Q: The target is a DUF1643 domain-containing protein from Myxococcaceae: MPSLHSGPSLAMSLFQLPPGRRSFLFKAGKVKVLAARDCFAPHTRNGPHRYYLDYIFGGASAGQDDGTERILMACGCNPATATRHGSDKTVSKLVNVARQWGYTRLLMANVFSYCDKNPANLKAPGLVLWDRHTDRFLKTMVANAQAFLCCWGAPAVDLNANRCAEIEAMLRATRKPLFCLGYLQSADIPKHPRRLKYPAAQVPF

The starting design is a 68-residue minibinder: MIDVKKAIKELKKIEDEISYELNEIAEREDLSDKEVDGIFAIISEAHYIYENAKAILEELEKLQKALA

Predicted starting complex, target first:
């Protein structure tokens, strides 16, 4: 099916088409979200997983929207409460940062896809924190983003440092720009946006 | 008058059945990426259809109480 026209450029990918009609849906902080999608899978066996969140908010200034999408993929620790119907504190901060840096769309990914408001709960034994679908959707988001913002923080590294390293290697292999919000002291751990102050520096990662 | 609590319960049962069956199918390793994307799209949409319907029914319940 993808090769019906003798070329992969005509194949449709999950993120290559914008969401439907763009209108004001809700705010992420002070930024108007114009279109939103997500993939929330409430698993009875493996608990709730959110494999992606996709917010389109447009350019920073009225009249500066040239119709070109500029997509940032941010990678945090794990999903909390943001959905296609409303943001949360962390995602709102990342939308503000992305817009400040000139992006028009945020793909929100995480090291772990297991949803919980409190990252400390991910330490419970027997949880499935990510699966092959997490990685499949991550690869698709990575292919569609122009740049990456790594912001998973110490909790993600404490939970599984090898997992964080796998994701970092995946992002670096693309040779696309990698950024963070700064580093935790004496380590290569990218800061989580929990205590972010504006304006945020776009730090090379 | 609509029995709002009963309607929400019936809708939740349907959403749970859809989610359970499709999550089992999504674990098959012989599916293409496009098929998996479609399965998770249905799982996610079924959840939000239920949530939206529930919100509408809760507003209807408030209206029915106000008009009674």
């Amino acid at each position: 099916m993808p090769s019906l026209h003798s070329g992969p450029s005509l194949a449709m990918s999950l993120f290559q088409l914008p969401p439907g009609r763009r209108s004001f849906l809700f705010k992420a902080g002070k930024v108007k979200v114009l279109a939103a999608r997500d993939c929330f899978a409430p698993h009875t066996r493996n608990g709730p997983h959110r494999y992606y969140l996709d917010y389109i908010f447009g350019g920073a200034s009225a009249g500066q929207d040239d119709g070109t999408e500029r997509i940032l993929m941010a990678c945090g620790c794990n999903p909390a409460t943001a959905t296609r119907h409303g943001s949360d504190k962390t995602v709102s901060k990342l939308v503000n940062v992305a817009r400040q840096w000139g992006y028009t769309r945020l793909l929100m990914a995480n090291v772990f896809s297991y949803c919980d408001k409190n990252p400390a709960n991910l330490k419970a034994p027997g949880l499935v924190l990510w699966d092959r679908h997490t990685d499949r959707f991550l690869k698709t988001m990575v292919a569609n983003a122009q740049a990456f913002l790594c912001c998973w923080g110490a909790p993600a590294v404490d939970l599984n440092a090898n997992r964080c390293a796998e994701i970092e290697a995946m992002l670096r292999a693309t040779r696309k720009p990698l950024f963070c919000l700064g580093y935790l002291q004496s380590a290569d751990i990218p800061k989580h946006p929990r205590r972010l102050k504006y304006p945020a520096a776009q730090v090379p990662f | 008058m609509i029995d709002v609590k009963k309607a929400i319960k019936e809708l939740k049962k349907i959403e749970d059945e859809i989610s359970y069956e499709l999550n089992e199918i999504a674990e098959r390793e012989d599916l293409s990426d496009k098929e998996v994307d479609g399965i998770f799209a249905i799982i996610s949409e079924a959840h939000y259809i239920y949530e939206n319907a529930k919100a509408i029914l809760e507003e209807l319940e408030k209206l029915q109480k106000a008009l009674a």

How does it sit on the target?

A: The predictions give it no reliable placement. All structures and outcomes here come from computation, and none from experiment.

Q: Each step mutates the template, meaning the best binder so far. Does the Asn23→Ser variant show enhanced affinity over the starting design?

A: Yes, predicted affinity is greatly enhanced, and this becomes the template. Ser23, in the binder's first helix, rests against target Thr44 and hydrogen-bonds to the backbone of target Arg45. There is no dependable Asn23 pose to compare, but a small polar side chain plausibly lets the helix approach this target loop closely.

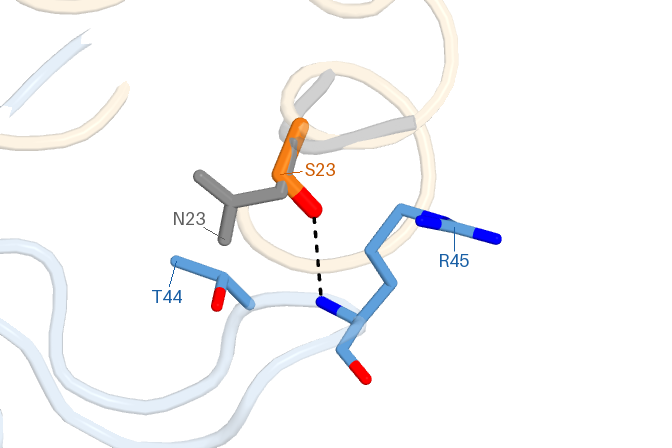
Asn23→Ser with the old binder laid onto the new pose, showing the old side chain in gray, the new in orange, and target Thr44 and Arg45 in blue. In every panel, a dashed line is a polar contact in that particular model; some don't hold up in repeat predictions, and the text doesn't count them.

Q: Would you rate Phe40→Leu as positive, negative, or null for affinity?

A: Null, by prediction, so Phe40 stays. From the second helix, its ring touches target Cys39, Ala41, Tyr51, His133 and Phe137. Leucine reaches only the last two, and binder Tyr20 loses a backbone hydrogen bond to target His43. A smaller hydrophobic side chain apparently suffices.

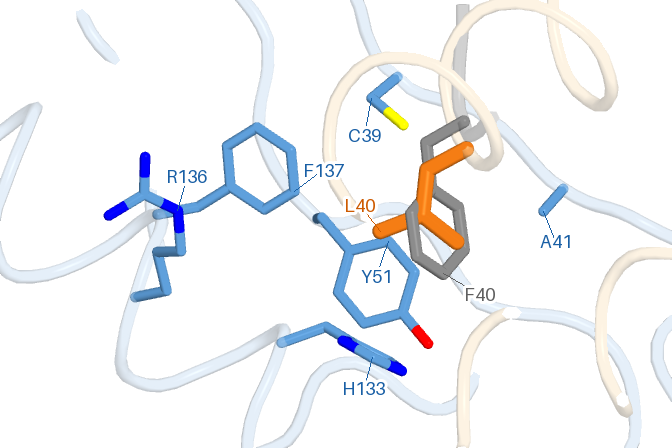
Phe40→Leu among target Cys39, Ala41, Tyr51, His133, Arg136 and Phe137.

Q: True or false: compared with the template, Ser23→Glu changes binding very little.

A: False; predicted binding deteriorates, and Ser23 stays. Glutamate keeps serine's contacts and adds packing and a salt bridge with target Arg45, while binder Asp37 meets target Phe137. However, binder Asp16 and Ser19 lose their hold on target His43. The longer side chain may nudge the helix away from that part of the loop.

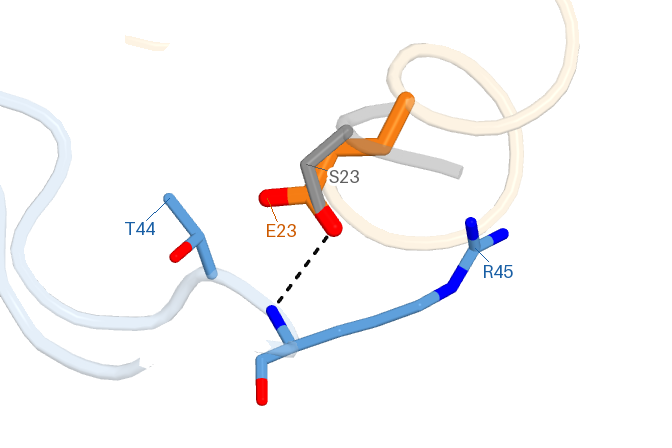
Ser23→Glu beside target Thr44 and Arg45.

Q: Is the Asp16→Asn variant worse at binding than the template?

A: No, it is predicted to be equivalent, and the template stands. Both side chains lie against target His43 from the first helix, and the amide adds a hydrogen bond to it. Binder Tyr48 gains contact with target Phe40, but binder Tyr20 loses its backbone bond to target His43. These changes may cancel out.

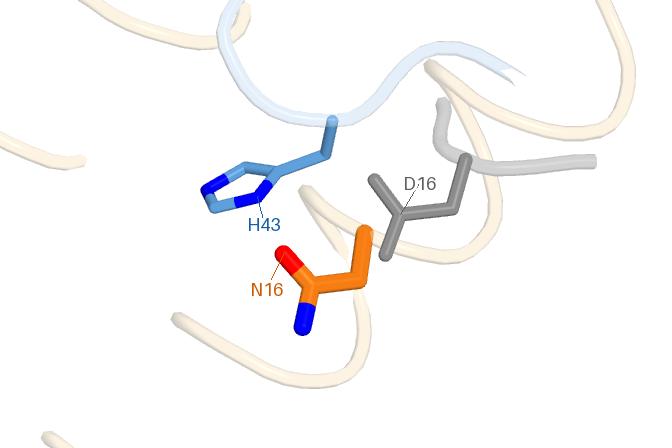
Asp16→Asn beside target His43.

Q: Does the Ser23→Thr variant lose affinity for the target?

A: Yes, modelled affinity drops, so serine is kept. Threonine still touches target Thr44 but lacks the hydrogen bond to the backbone of target Arg45. Its extra methyl group may keep the hydroxyl from pointing where serine's does.

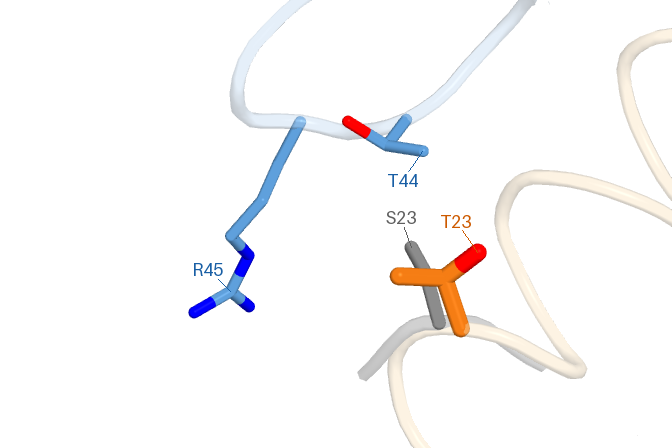
Ser23→Thr beside target Thr44 and Arg45.

Q: Does Glu59→Arg undermine what the template already does well?

A: No, it keeps pace in predicted binding, and is not carried forward. Neither residue makes lasting contact with the target from this spot on the second helix, which probably explains why reversing the charge matters little. Binder Tyr20 loses its backbone bond to target His43 at no evident cost.

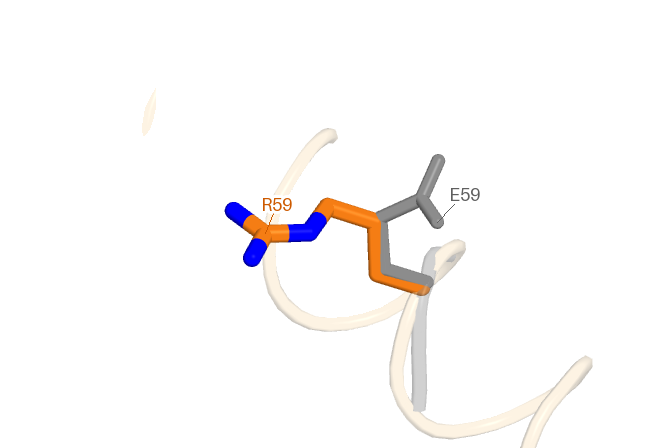
Glu59→Arg with the old binder laid onto the new pose and no target residue near enough to draw.

Q: Does the Phe40→Tyr variant show enhanced affinity over the template?

A: No, computed affinity is diminished, and phenylalanine remains. Tyrosine retains the contacts with target Cys39, Ala41, Tyr51 and His133 but loses Phe137. The tolerated leucine keeps that one, so target Phe137 may be especially important, or this largely nonpolar patch may accommodate a hydroxyl poorly.

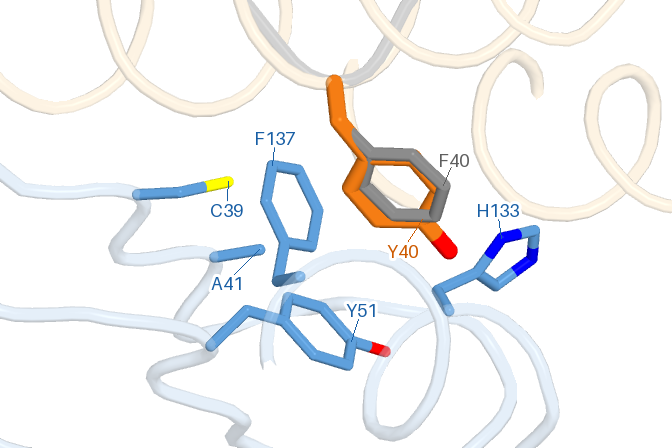
Phe40→Tyr among target Cys39, Ala41, Tyr51, His133 and Phe137, with the old binder laid onto the new pose.

Q: Is Ser19→Pro positive, negative, or null for affinity?

A: Most likely null, according to the predictions, so Ser19 stays. In the first helix, serine touches target His43 and hydrogen-bonds to its backbone, whereas proline only touches it. Binder Glu15 gains a hydrogen bond to that histidine as binder Asp16 loses contact. Proline often disrupts helices, but here the contacts seem simply to be redistributed.

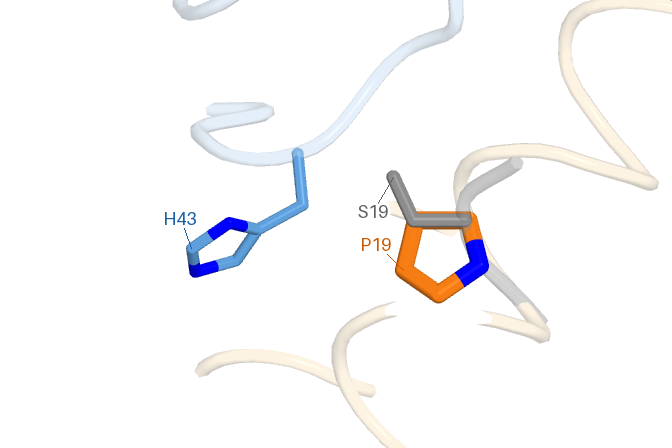
Ser19→Pro near target His43, with the old binder laid onto the new pose.

Q: True or false: Asp37→Phe makes very little difference to binding.

A: False; predicted binding improves, and Phe37 joins Ser23 in the template. Asp37, in the second helix, forms a salt bridge with target Arg136. Phenylalanine instead nestles against target Leu14, Arg136 and Phe137. Elsewhere, binder Tyr48 picks up target Phe40, and binder Tyr20 gives up its backbone bond to target His43. Covering nonpolar surface, perhaps including the arginine's hydrocarbon stem, seems worth more than the charge pair.

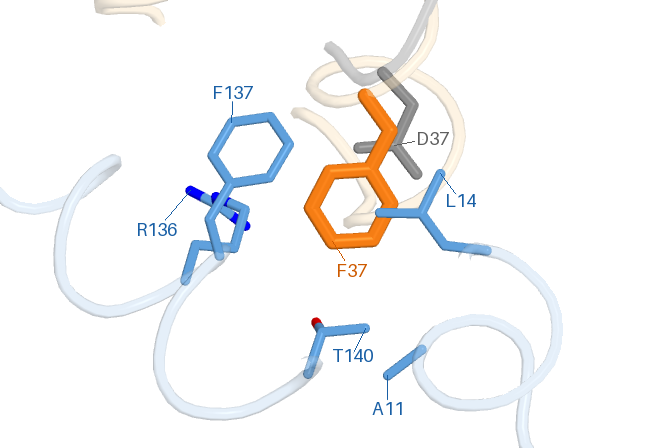
Asp37→Phe among target Ala11, Leu14, Arg136, Phe137 and Thr140.

Q: Is the Ile25→Leu variant a worse binder than this template?

A: No, its modelled binding is equivalent, and Ile25 stays. Neither isomer consistently reaches the target from this first-helix position, so a conservative swap probably has little to alter. Binder Asp33 stops packing against target Arg136, with no apparent penalty.

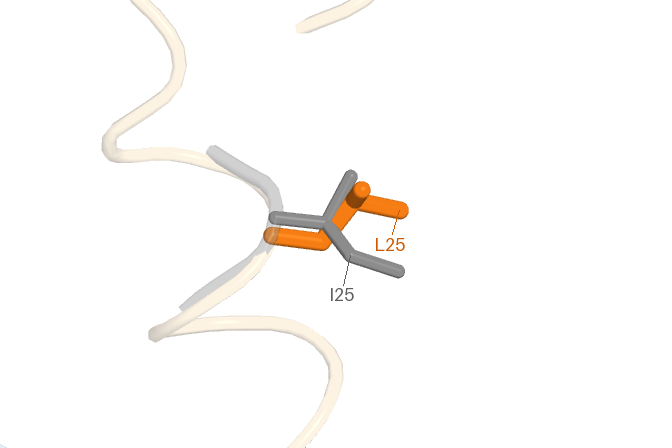
Ile25→Leu, with no target residue near enough to draw.

Q: Does the Glu15→Lys variant lose affinity?

A: No, it gains predicted affinity, and Lys15 enters the template. Glu15, in the first helix, only grazes target Pro42 and His43, and lysine grazes just Pro42. Binder Tyr20 gains packing against target Thr44, while binder Lys12 and Ser19 lose hydrogen bonds to target His43, and Ser19 its packing there too. These contacts do not readily explain the gain. A small shift of the helix or longer-range electrostatics could contribute.

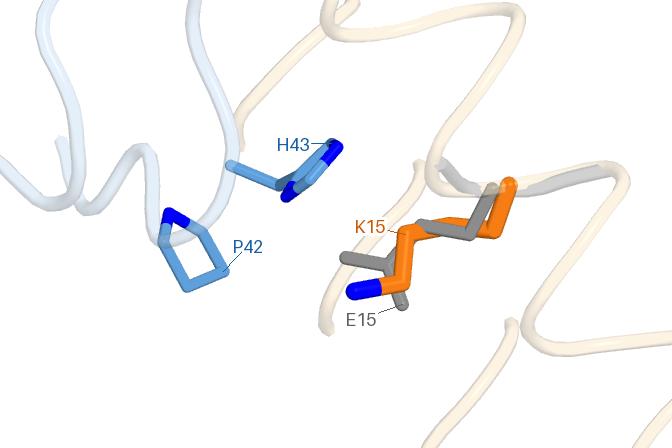
Glu15→Lys near target Pro42 and His43.

Q: Does Ser19→Asp undermine what the template does well?

A: Yes, it weakens predicted binding and is dropped. Ser19 now only brushes target His43, whereas aspartate presses against it and hydrogen-bonds to the backbone of target His43 and Thr44. Binder Phe40 gains contact with target Ala41, but binder Tyr20 loses target Thr44. Since uncharged proline is tolerated on an earlier template, stripping water from a carboxylate may cost more than the new bonds repay.

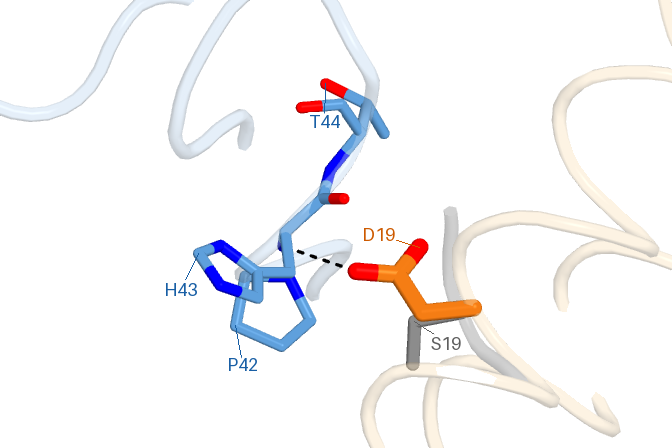
Ser19→Asp beside target Pro42, His43 and Thr44.

Q: Does the Tyr48→Ser variant show enhanced affinity?

A: No, computed affinity is comparable, so Tyr48 stays. From the second helix, tyrosine hydrogen-bonds to target Asp38 and lies against Asp38, Arg84 and His85. Serine touches target Arg84 and hydrogen-bonds to His85 instead. Meanwhile, binder Ser19 engages target Pro42 and His43, and binder Ser23, Glu24 and Glu27 lose contacts with target Arg45. Serine's replacement hydrogen bond may help make up for the missing ring.

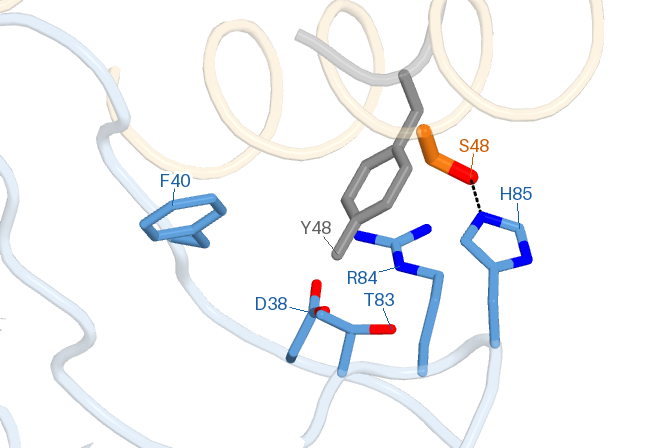
Tyr48→Ser among target Asp38, Phe40, Thr83, Arg84 and His85.

Q: How does Tyr48→Phe rate for affinity: positive, negative, or null?

A: Strongly negative in the predictions, and the template is unchanged. The ring still meets target Arg84 and His85, but both the hydrogen bond and the packing with target Asp38 disappear. The first helix gains and loses the same contacts as with Ser48, so those changes are unlikely to explain the drop. The likelier cause is the lack of a hydroxyl at this polar patch.

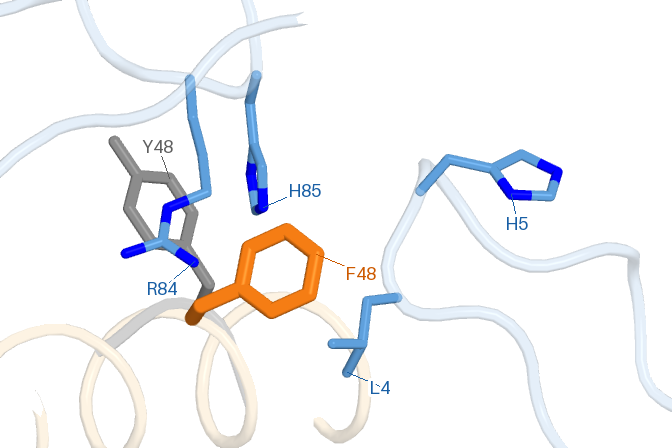
Tyr48→Phe near target Leu4, His5, Arg84 and His85, with the old binder laid onto the new pose.

Q: True or false: Tyr48→Arg leaves binding much as it is.

A: False; binding is expected to deteriorate, so tyrosine is retained. Arginine contacts target Arg84 and His85 but loses tyrosine's link to target Asp38 and puts a positive charge close to Arg84. That repulsion may help outweigh two gains: a salt bridge from binder Glu29 to target Arg132, and a hydrogen bond from binder Ser44 to target Asp38.

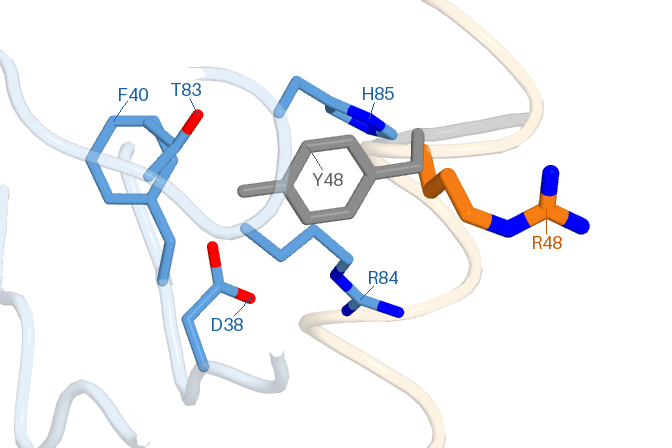
Tyr48→Arg among target Asp38, Phe40, Thr83, Arg84 and His85.

Q: Which design is best overall?

A: The one carrying Glu15→Lys, Asn23→Ser and Asp37→Phe: MIDVKKAIKELKKIKDEISYELSEIAEREDLSDKEVFGIFAIISEAHYIYENAKAILEELEKLQKALA

It is predicted to bind far better than the starting design, with a confidently modelled interface.

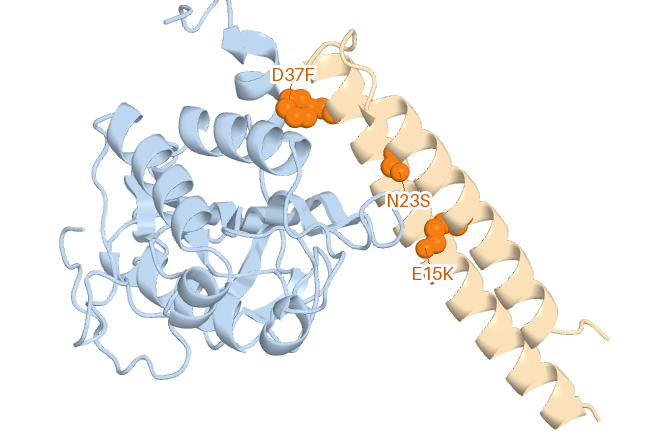
The whole final complex, with the target in pale blue, the binder in pale orange, and the side chains that differ from the start as orange spheres.

Q: What does this target want from a binder?

A: The predictions favor a first helix lying along the target's His43 to Arg45 loop. Binder position 23 does best with small, unbranched serine bonding to the loop's backbone. Around it, binder Asp16 and Tyr20 supply packing, and Glu24 pairs with target Arg45. Binder Glu27, Asp33 and Glu45 likewise pair with target Arg132, Arg136 and Arg84, respectively, though no step tests those pairs directly. Lysine is favored over glutamate at binder position 15, for unclear reasons.

On the binder's second helix, the predictions favor hydrophobic side chains against target Phe137: phenylalanine at 37, and phenylalanine or leucine at 40. Position 48 appears to want a hydroxyl, from tyrosine or serine, at the target's Asp38, Arg84 and His85 patch.

The binder residues they disfavor are asparagine, glutamate or threonine at 23, aspartate at 19, tyrosine at 40, and phenylalanine or arginine at 48. An added salt bridge or hydrogen bond does not guarantee better predicted binding, so each has to be weighed against what the rest of the interface gives up.